User: A threonine in one of the target's loops has several binder residues gathered around it. The target is a clostridial orotate phosphoribosyltransferase, and the binder is a 65-residue miniprotein.

Target: MKREEIEKMLKETGVIQEGHFVLTSGRHANIYMQCAKVLQYPEYAAKLAGEIAEKWKDTEIDVVIGPALGGVVLSYAAAEQIGVRSLFSERKNGSMQLRRGFDIKKGEKVLIVEDVVTTGGSVKEVIELMEEKKADIVGISSIIDRSSGNADFKYQFKPLLKVDIKSYKANECELCQKGIPVTRPGSRA

Starting binder: ETLQEQYKREFERFRREHPERVTERVKRAFKRFVEMHETGDADEYIDLYGEEALQRYFEEDVLGQ

Predicted starting complex, target first:
Amino acid sequence: MKREEIEKMLKETGVIQEGHFVLTSGRHANIYMQCAKVLQYPEYAAKLAGEIAEKWKDTEIDVVIGPALGGVVLSYAAAEQIGVRSLFSERKNGSMQLRRGFDIKKGEKVLIVEDVVTTGGSVKEVIELMEEKKADIVGISSIIDRSSGNADFKYQFKPLLKVDIKSYKANECELCQKGIPVTRPGSRA
Amino acid sequence: ETLQEQYKREFERFRREHPERVTERVKRAFKRFVEMHETGDADEYIDLYGEEALQRYFEEDVLGQ
């Protein structure tokens, strides 16, 4: 799929919404995102996972992993496209862990996936976990990269779509200046 | 007062009452939690799971309780 087709799919499913949003920080933003909305459709999850698999077609991969919850569906779908097993990590007592009897052997080639990379914090925790297991991290993929280049992973990062989100302090908001009506994206009050 | 400000106040109370539990892991987790409010990720979390679930995430995954 081309970039435009991916972007169209994300807009049609409501994953990417353009507008004037007030966030729980009090900041204003021009884009609101909800990646769960596209992954509820297995045919779309398969298409996006196929695009991830294509980006790594020349790379040997033994296992795909993603952090729960955002990465669970994508990890499974990408692993199916590649033909390997799928894992997910989860936090317990504030620490990212492999649970449920999941394990990775030394030297296994691991692709890390996430639905959206914002700061990269969750992916960094998965990286640390894979390094503790002595895995061979081949890289990271996501559907969306909204980190504005601030996600420094030291491994190759191949997102499907980079999204540049404008965020403003309320008293400096260009959207207010243009008179665009405010919508709250699921916040209280 | 924003929801983010409410959590910052709650974290400061936790730090005062339990300074020995505010490890480097907890500090990093709280920094990421605050950033969730800046990026809209907290709004997405509330939309999916509810505000009570965000509170539990803070207590369990950030503070390690």
């Amino acid at each position: 799929m081309k970039r435009e087709e991916i972007e169209k799919m994300l807009k049609e499913t409501g994953v990417i919404q353009e507008g004037h949003f007030v966030l729980t920080s009090g900041r204003h933003a021009n884009i609101y995102m909800q990646c769960a909305k596209v992954l509820q459709y297995p045919e779309y999850a398969a298409k996006l996972a196929g695009e991830i698999a294509e980006k790594w077609k020349d790379t040997e991969i033994d296992v795909v992993i993603g952090p729960a919850l955002g990465g669970v569906v994508l990890s499974y779908a990408a692993a199916e496209q590649i033909g390997v097993r799928s894992l997910f990590s989860e936090r317990k007592n504030g620490s990212m862990q492999l649970r449920r009897g999941f394990d990775i052997k030394k030297g296994e080639k691991v692709l890390i996936v996430e639905d959206v990379v914002t700061t990269g914090g969750s992916v960094k925790e998965v990286i640390e976990l894979m390094e503790e297991k002595k895995a061979d991290i081949v890289g990271i993929s996501s559907i969306i990269d909204r980190s504005s280049g601030n996600a420094d992973f030291k491994y190759q990062f191949k997102p499907l779509l980079k999204v540049d989100i404008k965020s403003y302090k309320a008293n400096e908001c260009e959207l207010c200046q243009k008179g665009i009506p405010v919508t709250r994206p699921g916040s209280r009050a | 007062e924003t929801l983010q400000e409410q959590y910052k106040r709650e974290f400061e109370r936790f730090r005062r009452e339990h300074p020995e539990r505010v490890t480097e892991r907890v500090k990093r987790a709280f920094k990421r939690f605050v950033e969730m409010h800046e990026t809209g990720d907290a709004d997405e979390y509330i939309d999916l799971y509810g505000e009570e679930a965000l509170q539990r995430y803070f207590e369990e995954d950030v503070l390690g309780q």

How does the binder sit?

Reply: That threonine is the target's Thr24, met by the binder's Leu3, Gln4, His37 and Asp43. The binder's third helix also lies against target Tyr32, Gln34 and Thr118. All structures and outcomes here are computed, not measured. Each round mutates the binder's best version so far, the incumbent, and is judged against it.

User: The first round is Glu44→Asp/Tyr49→Arg. Glu44 lies against target Tyr32, Met33 and Gln34 and pairs with Arg146, while Tyr49 touches Leu69. What happens?

Reply: It ranks far worse, and no reliable binding pose emerges. Arginine may be a poor neighbour for a hydrophobic leucine, but either mutation could be responsible.

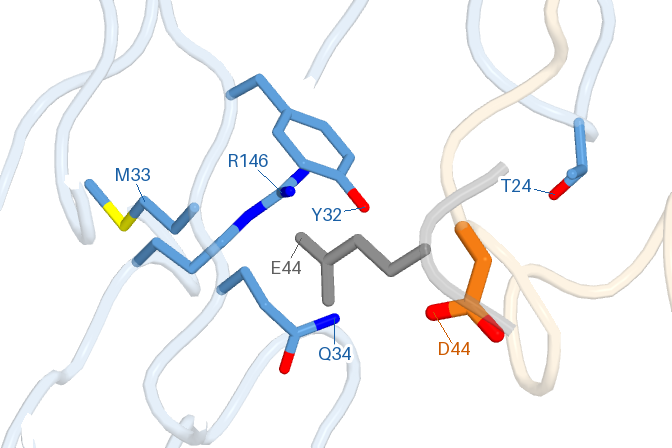
Glu44→Asp near target Tyr32, Gln34 and Arg146, with the old side chain gray, the new one orange and target residues blue. Dashes in these pictures mark polar contacts in a single prediction; the description keeps to bonds found in a majority of the models.

User: What about Ala42→Asn/Asp43→Tyr/Glu44→Ser? Ala42 grazes target Thr24, and Glu44 sits as before. Asp43 nestles against Leu23, Thr24 and Pro185, hydrogen-bonding to Thr24's backbone.

Reply: Predicted affinity decreases sharply, again without a trustworthy pose. A bulky ring may not fit where the small aspartate bonds, though the other mutations cloud that reading.

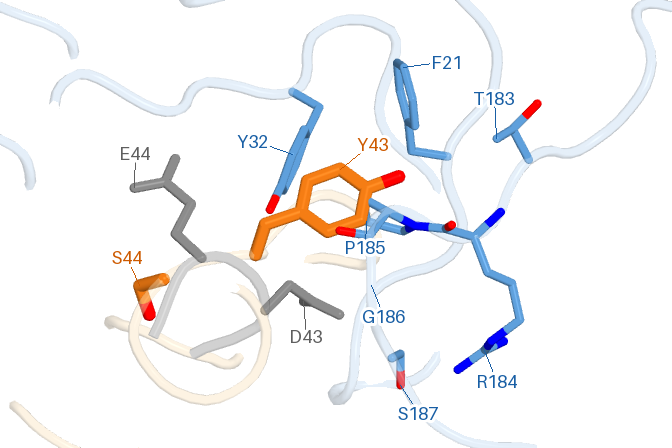
Asp43→Tyr/Glu44→Ser, overlaid on the incumbent's pose, near target Tyr32 and Pro185.

User: And Glu51→Leu, where the glutamate has no lasting contact with the target?

Reply: That is predicted to be harmless but no improvement. Leucine finds no partner either, which probably explains it. The incumbent stays.

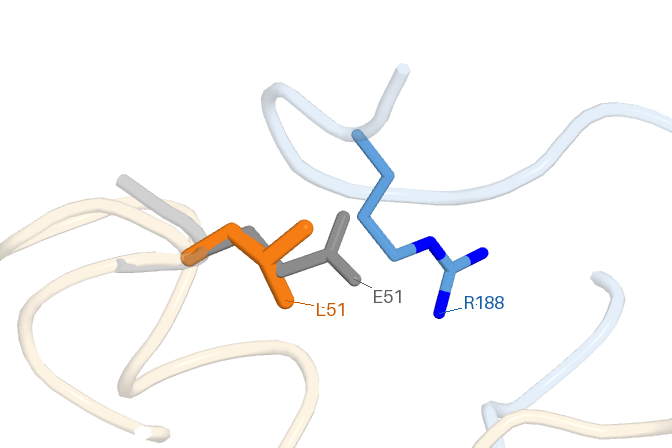
Glu51→Leu with target Arg188.

User: Next is Thr2→Leu/Arg32→Asn/Thr39→Tyr. Thr2 touches target Ser25, and Thr39's backbone bonds to Arg146. Arg32 rests on Gly121 and pairs with Glu125, close to the like-charged Arg91.

Reply: The ranking hardly moves, so these are not kept. Leu2 adds contact with target Gly26, Tyr39 shifts to Ser167, and Asn32 loses touch. Gains and losses may cancel, or the Glu125 salt bridge may be dispensable.

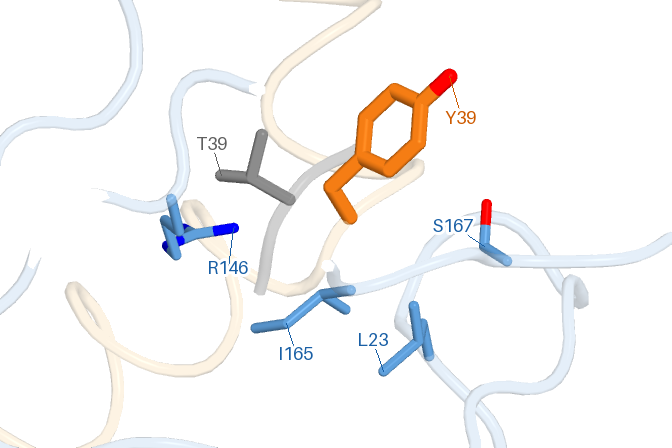
Thr39→Tyr near target Arg146 and Ser167.

User: How does Arg25→Lys/Asp43→Ser fare? Arg25 brushes target Asn93 and Gly94, and Asp43 holds the Thr24 loop.

Reply: It is predicted to bind much worse, with no dependable pose. Serine may be too short to replace the aspartate's backbone bond, although Lys25 could contribute.

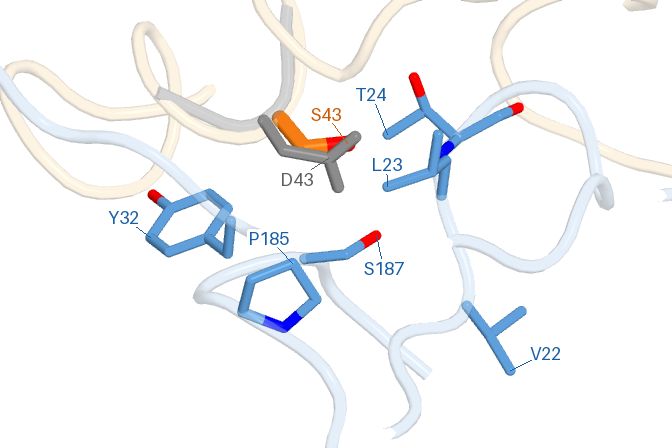
Asp43→Ser, overlaid on the incumbent's pose, near target Leu23, Thr24 and Pro185.

User: Then Asp43→Glu/Asp47→Val? Asp43 is at that same loop, and Asp47 hydrogen-bonds to target Tyr32 and Gln34.

Reply: This ranks worse. Glu43 keeps the Thr24 bond and reaches Tyr32, but valine's side chain cannot hydrogen-bond and only skims its neighbours. The binder's salt bridges to Arg27 and Arg146 also go. Both lost polar contacts and the longer acid could be costs.

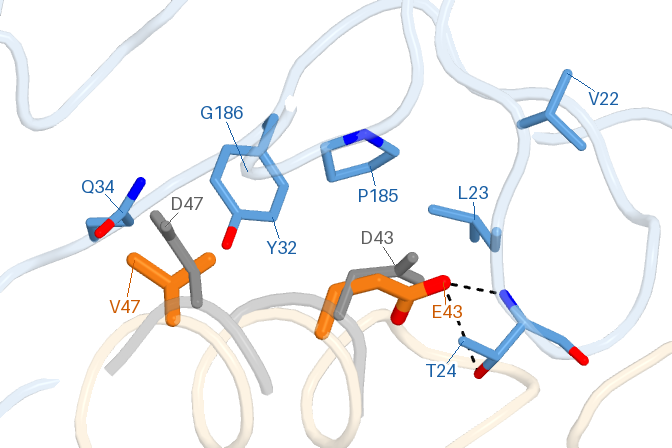
Asp43→Glu/Asp47→Val near target Thr24, Tyr32 and Gln34.

User: Consider Leu3→Met/Glu38→Pro. Leu3 leans on target Thr24, and Glu38 pairs with Arg27.

Reply: The pair is predicted to be very harmful, leaving the pose uncertain. Proline may distort the helix beside the binder's His37, which bonds to Thr24 and Ser25, but its effect isn't isolated.

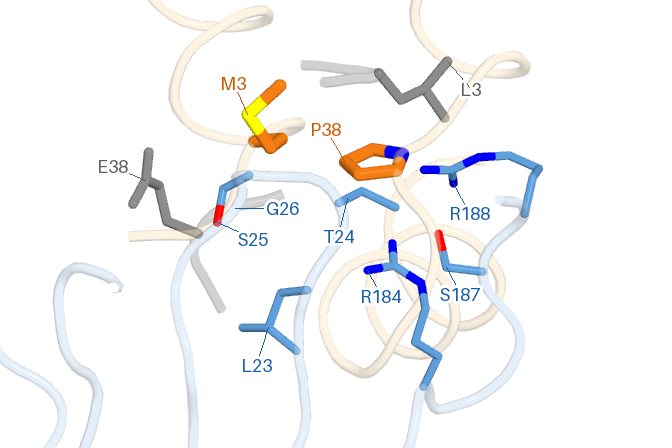
Leu3→Met/Glu38→Pro, overlaid on the incumbent's pose, near target Thr24 and Ser25.

User: What of Gln4→Met/Ala29→Gln/Asp61→Asn? Gln4 bonds backbone to backbone with target Thr24 and touches Ser25. Ala29 has no steady partner, and Asp61 lies against Arg91.

Reply: It ranks better and becomes the incumbent. Met4 and Asn61 preserve the old contacts, while Gln29 reaches the backbone of target Gly94. That hydrogen bond is a plausible gain, though credit can't be divided. The salt bridges from binder Glu38 to Arg27 and Asp41 to Arg146 disappear, suggesting neither is essential.

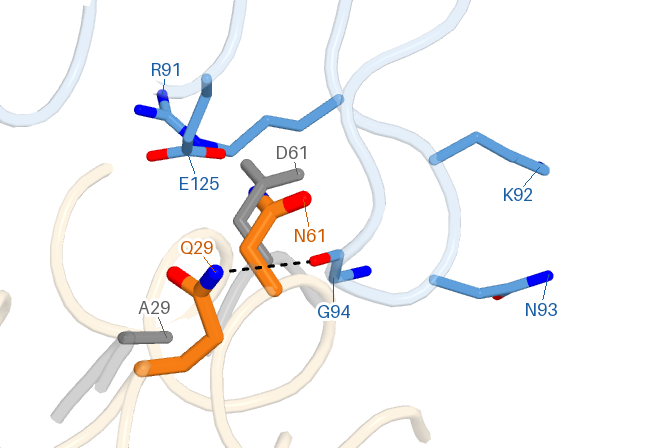
Ala29→Gln/Asp61→Asn near target Arg91, Gly94 and Glu125.

User: From there, Arg32→Lys? The arginine both rests against target Glu125 and forms a salt bridge with it.

Reply: Predicted affinity decreases. Lysine keeps the salt bridge but loses the close fit, and binder Gln29 loses its Gly94 bond. Charge alone seems insufficient here.

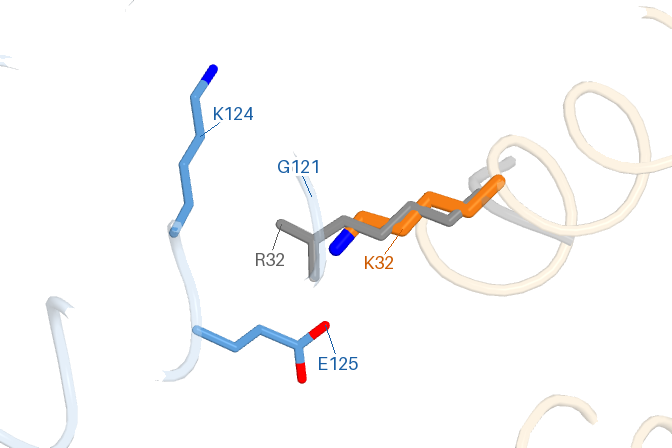
Arg32→Lys near target Gly121 and Glu125.

User: And Lys27→Leu, at a position with no regular target contact?

Reply: It ranks about the same, presumably because leucine also stays clear of the interface. The incumbent keeps lysine.

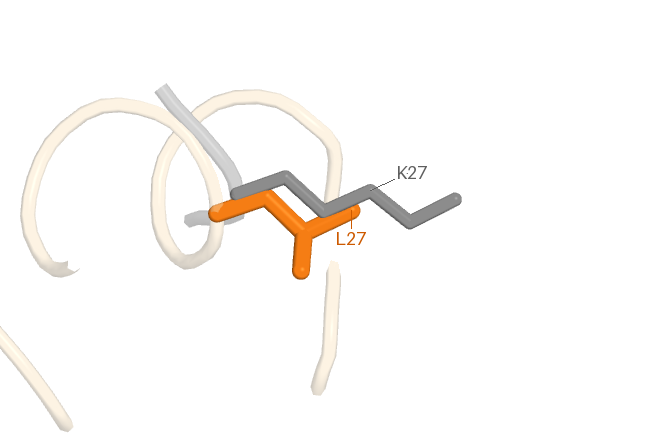
Lys27→Leu, with no target residue near enough to draw.

User: Now Asp41→Gln/Asp43→Glu/Glu60→Arg. Asp41 hydrogen-bonds to target Thr118, and Glu60 grazes Asn93 and Gly94. Besides holding the Thr24 loop, Asp43 now bonds through its backbone to Tyr32 and pairs with Arg188.

Reply: The trio is predicted to bind worse. Gln41 and Arg60 keep their predecessors' contacts. Glu43 holds Thr24 but loses the Tyr32 bond and Arg188 salt bridge, hinting that its extra length is a poor fit.

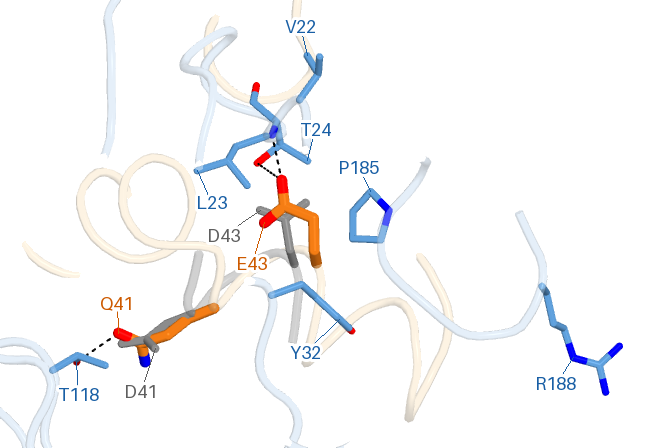
Asp41→Gln/Asp43→Glu near target Thr24, Thr118 and Arg188.

User: What does Leu3→Glu/Asp47→Gln do? Leu3 sits on target Thr24, while Asp47 now bonds to Tyr32 and the backbone of Ser187.

Reply: It ranks far worse, even though Glu3 gains a salt bridge to target Arg184. Gln47 trades both bonds for one to Pro185's backbone, and binder Arg25 and Glu44 lose bonds to Asn93 and Gln34. The longer side chain may unsettle this polar network, but Glu3 remains a suspect.

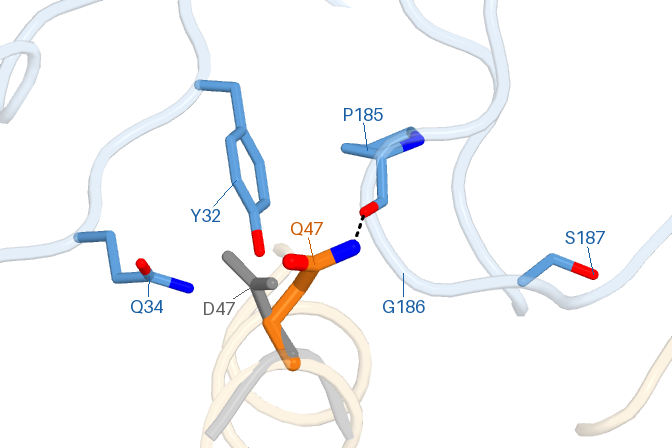
Asp47→Gln near target Tyr32, Pro185 and Ser187.

User: And Glu38→Lys/Asp41→Asn/Tyr57→His? Glu38 now only skims target Arg27 and nearby residues, Asp41 bonds to Thr118, and Tyr57 bonds to Arg91.

Reply: Predicted affinity decreases steeply, and no convincing pose remains. Stripping two acids and adding a lysine near target Arg27 and Arg146 may be electrostatically unfavorable. Losing the tyrosine could matter too.

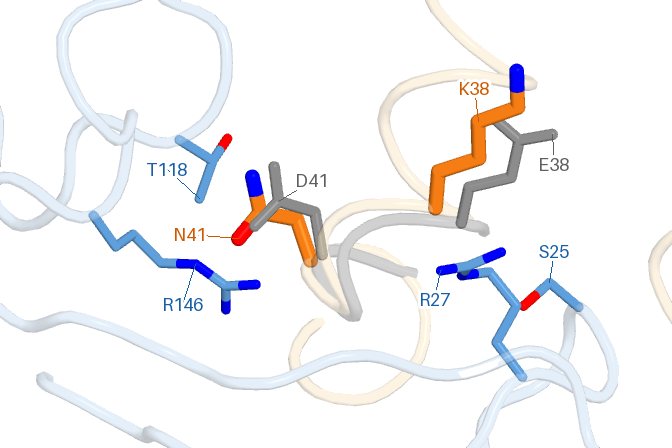
Glu38→Lys/Asp41→Asn, overlaid on the incumbent's pose, near target Arg27, Thr118 and Arg146.

User: How about Glu24→Pro/Glu44→Ala? The binder's Glu24 has no steady contact, and Glu44 now bonds to target Gln34 only through its backbone.

Reply: This is predicted to be helpful, and both mutations join the incumbent. Ala44 keeps the backbone bond and tucks against target Tyr32, perhaps fitting better than an unpaired acid. If so, the earlier aspartate and serine were too polar or suffered from their companion mutations. Pro24 stays off the target but might stiffen the start of its helix.

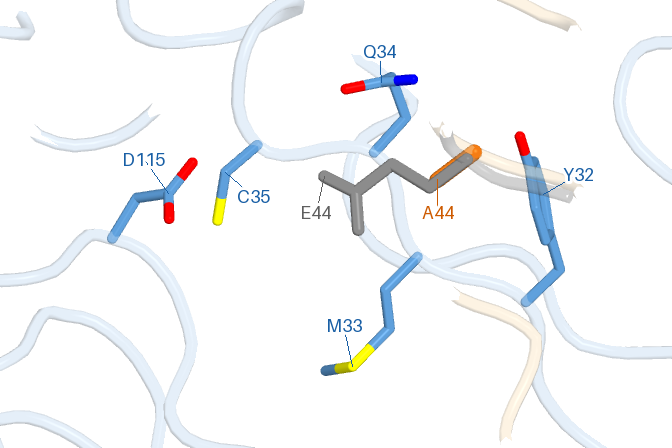
Glu44→Ala near target Tyr32, Gln34 and Asp115.

User: And Arg32→Met? The arginine still lies against target Glu125, forming its salt bridge.

Reply: The mutant is predicted to bind better and takes over as incumbent. Methionine gives up the charge but lies across target Gly121 and Glu125, while binder Arg25 and Asn61 gain bonds to the backbones of Asn93 and Gly94. Since lysine ranks worse and asparagine loses contact, shape seems to matter more than charge. Neutrality may also suit nearby target Arg91.

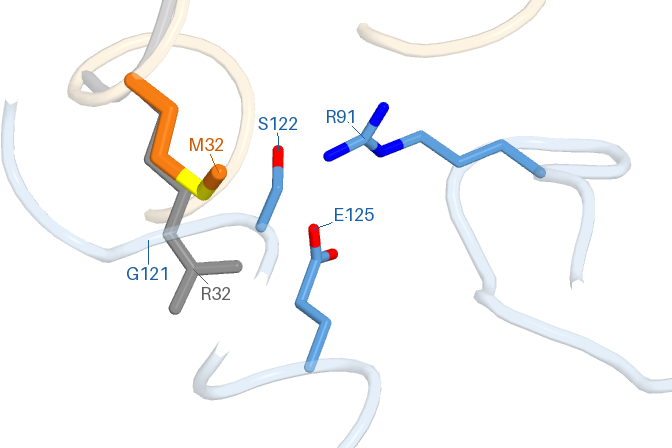
Arg32→Met near target Arg91, Gly121 and Glu125.

User: Which design is best overall?

Reply: That last one, carrying Gln4→Met/Glu24→Pro/Ala29→Gln/Arg32→Met/Glu44→Ala/Asp61→Asn. It ranks far better than the start, and its interface is predicted with confidence.

Final binder: ETLMEQYKREFERFRREHPERVTPRVKRQFKMFVEMHETGDADAYIDLYGEEALQRYFEENVLGQ

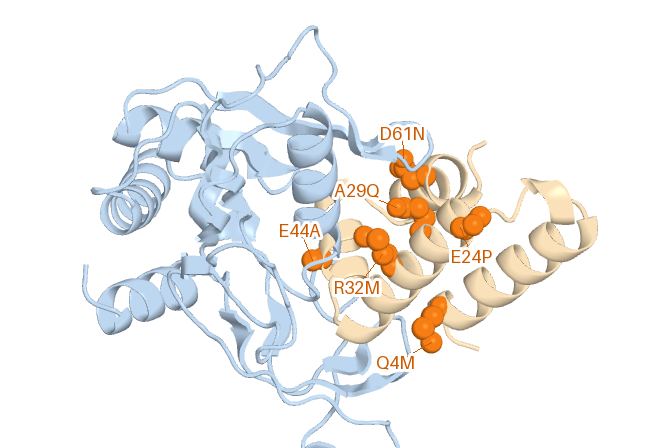
The final complex, with the target pale blue, the binder pale orange and side chains that differ from the start as orange spheres.

User: So what does this target want from a binder?

Reply: The predictions favor a close grip on the target's Thr24 loop by binder Leu3, His37, Asp43 and the backbone of residue 4. They also favor short acids along the third helix: Asp41 at target Thr118, Asp43 at Thr24, and Asp47 at Tyr32 and Ser187. Every variant replacing one of these ranks worse, though always with other mutations present.

Between them, binder position 44 seems to suit a small nonpolar side chain against target Tyr32. Position 32 favors a flexible, uncharged one across Gly121 and Glu125, the only gain traced to a single mutation. Binder Arg25, Gln29 and Asn61 supply polar groups for the backbone of the target's Asn93–Gly94 loop.

The predictions argue against resizing those aspartates, against lysine at 32 and, less certainly, against proline or lysine at 38. Leucines away from the interface bring nothing, and a salt bridge appears to be no substitute for a good fit.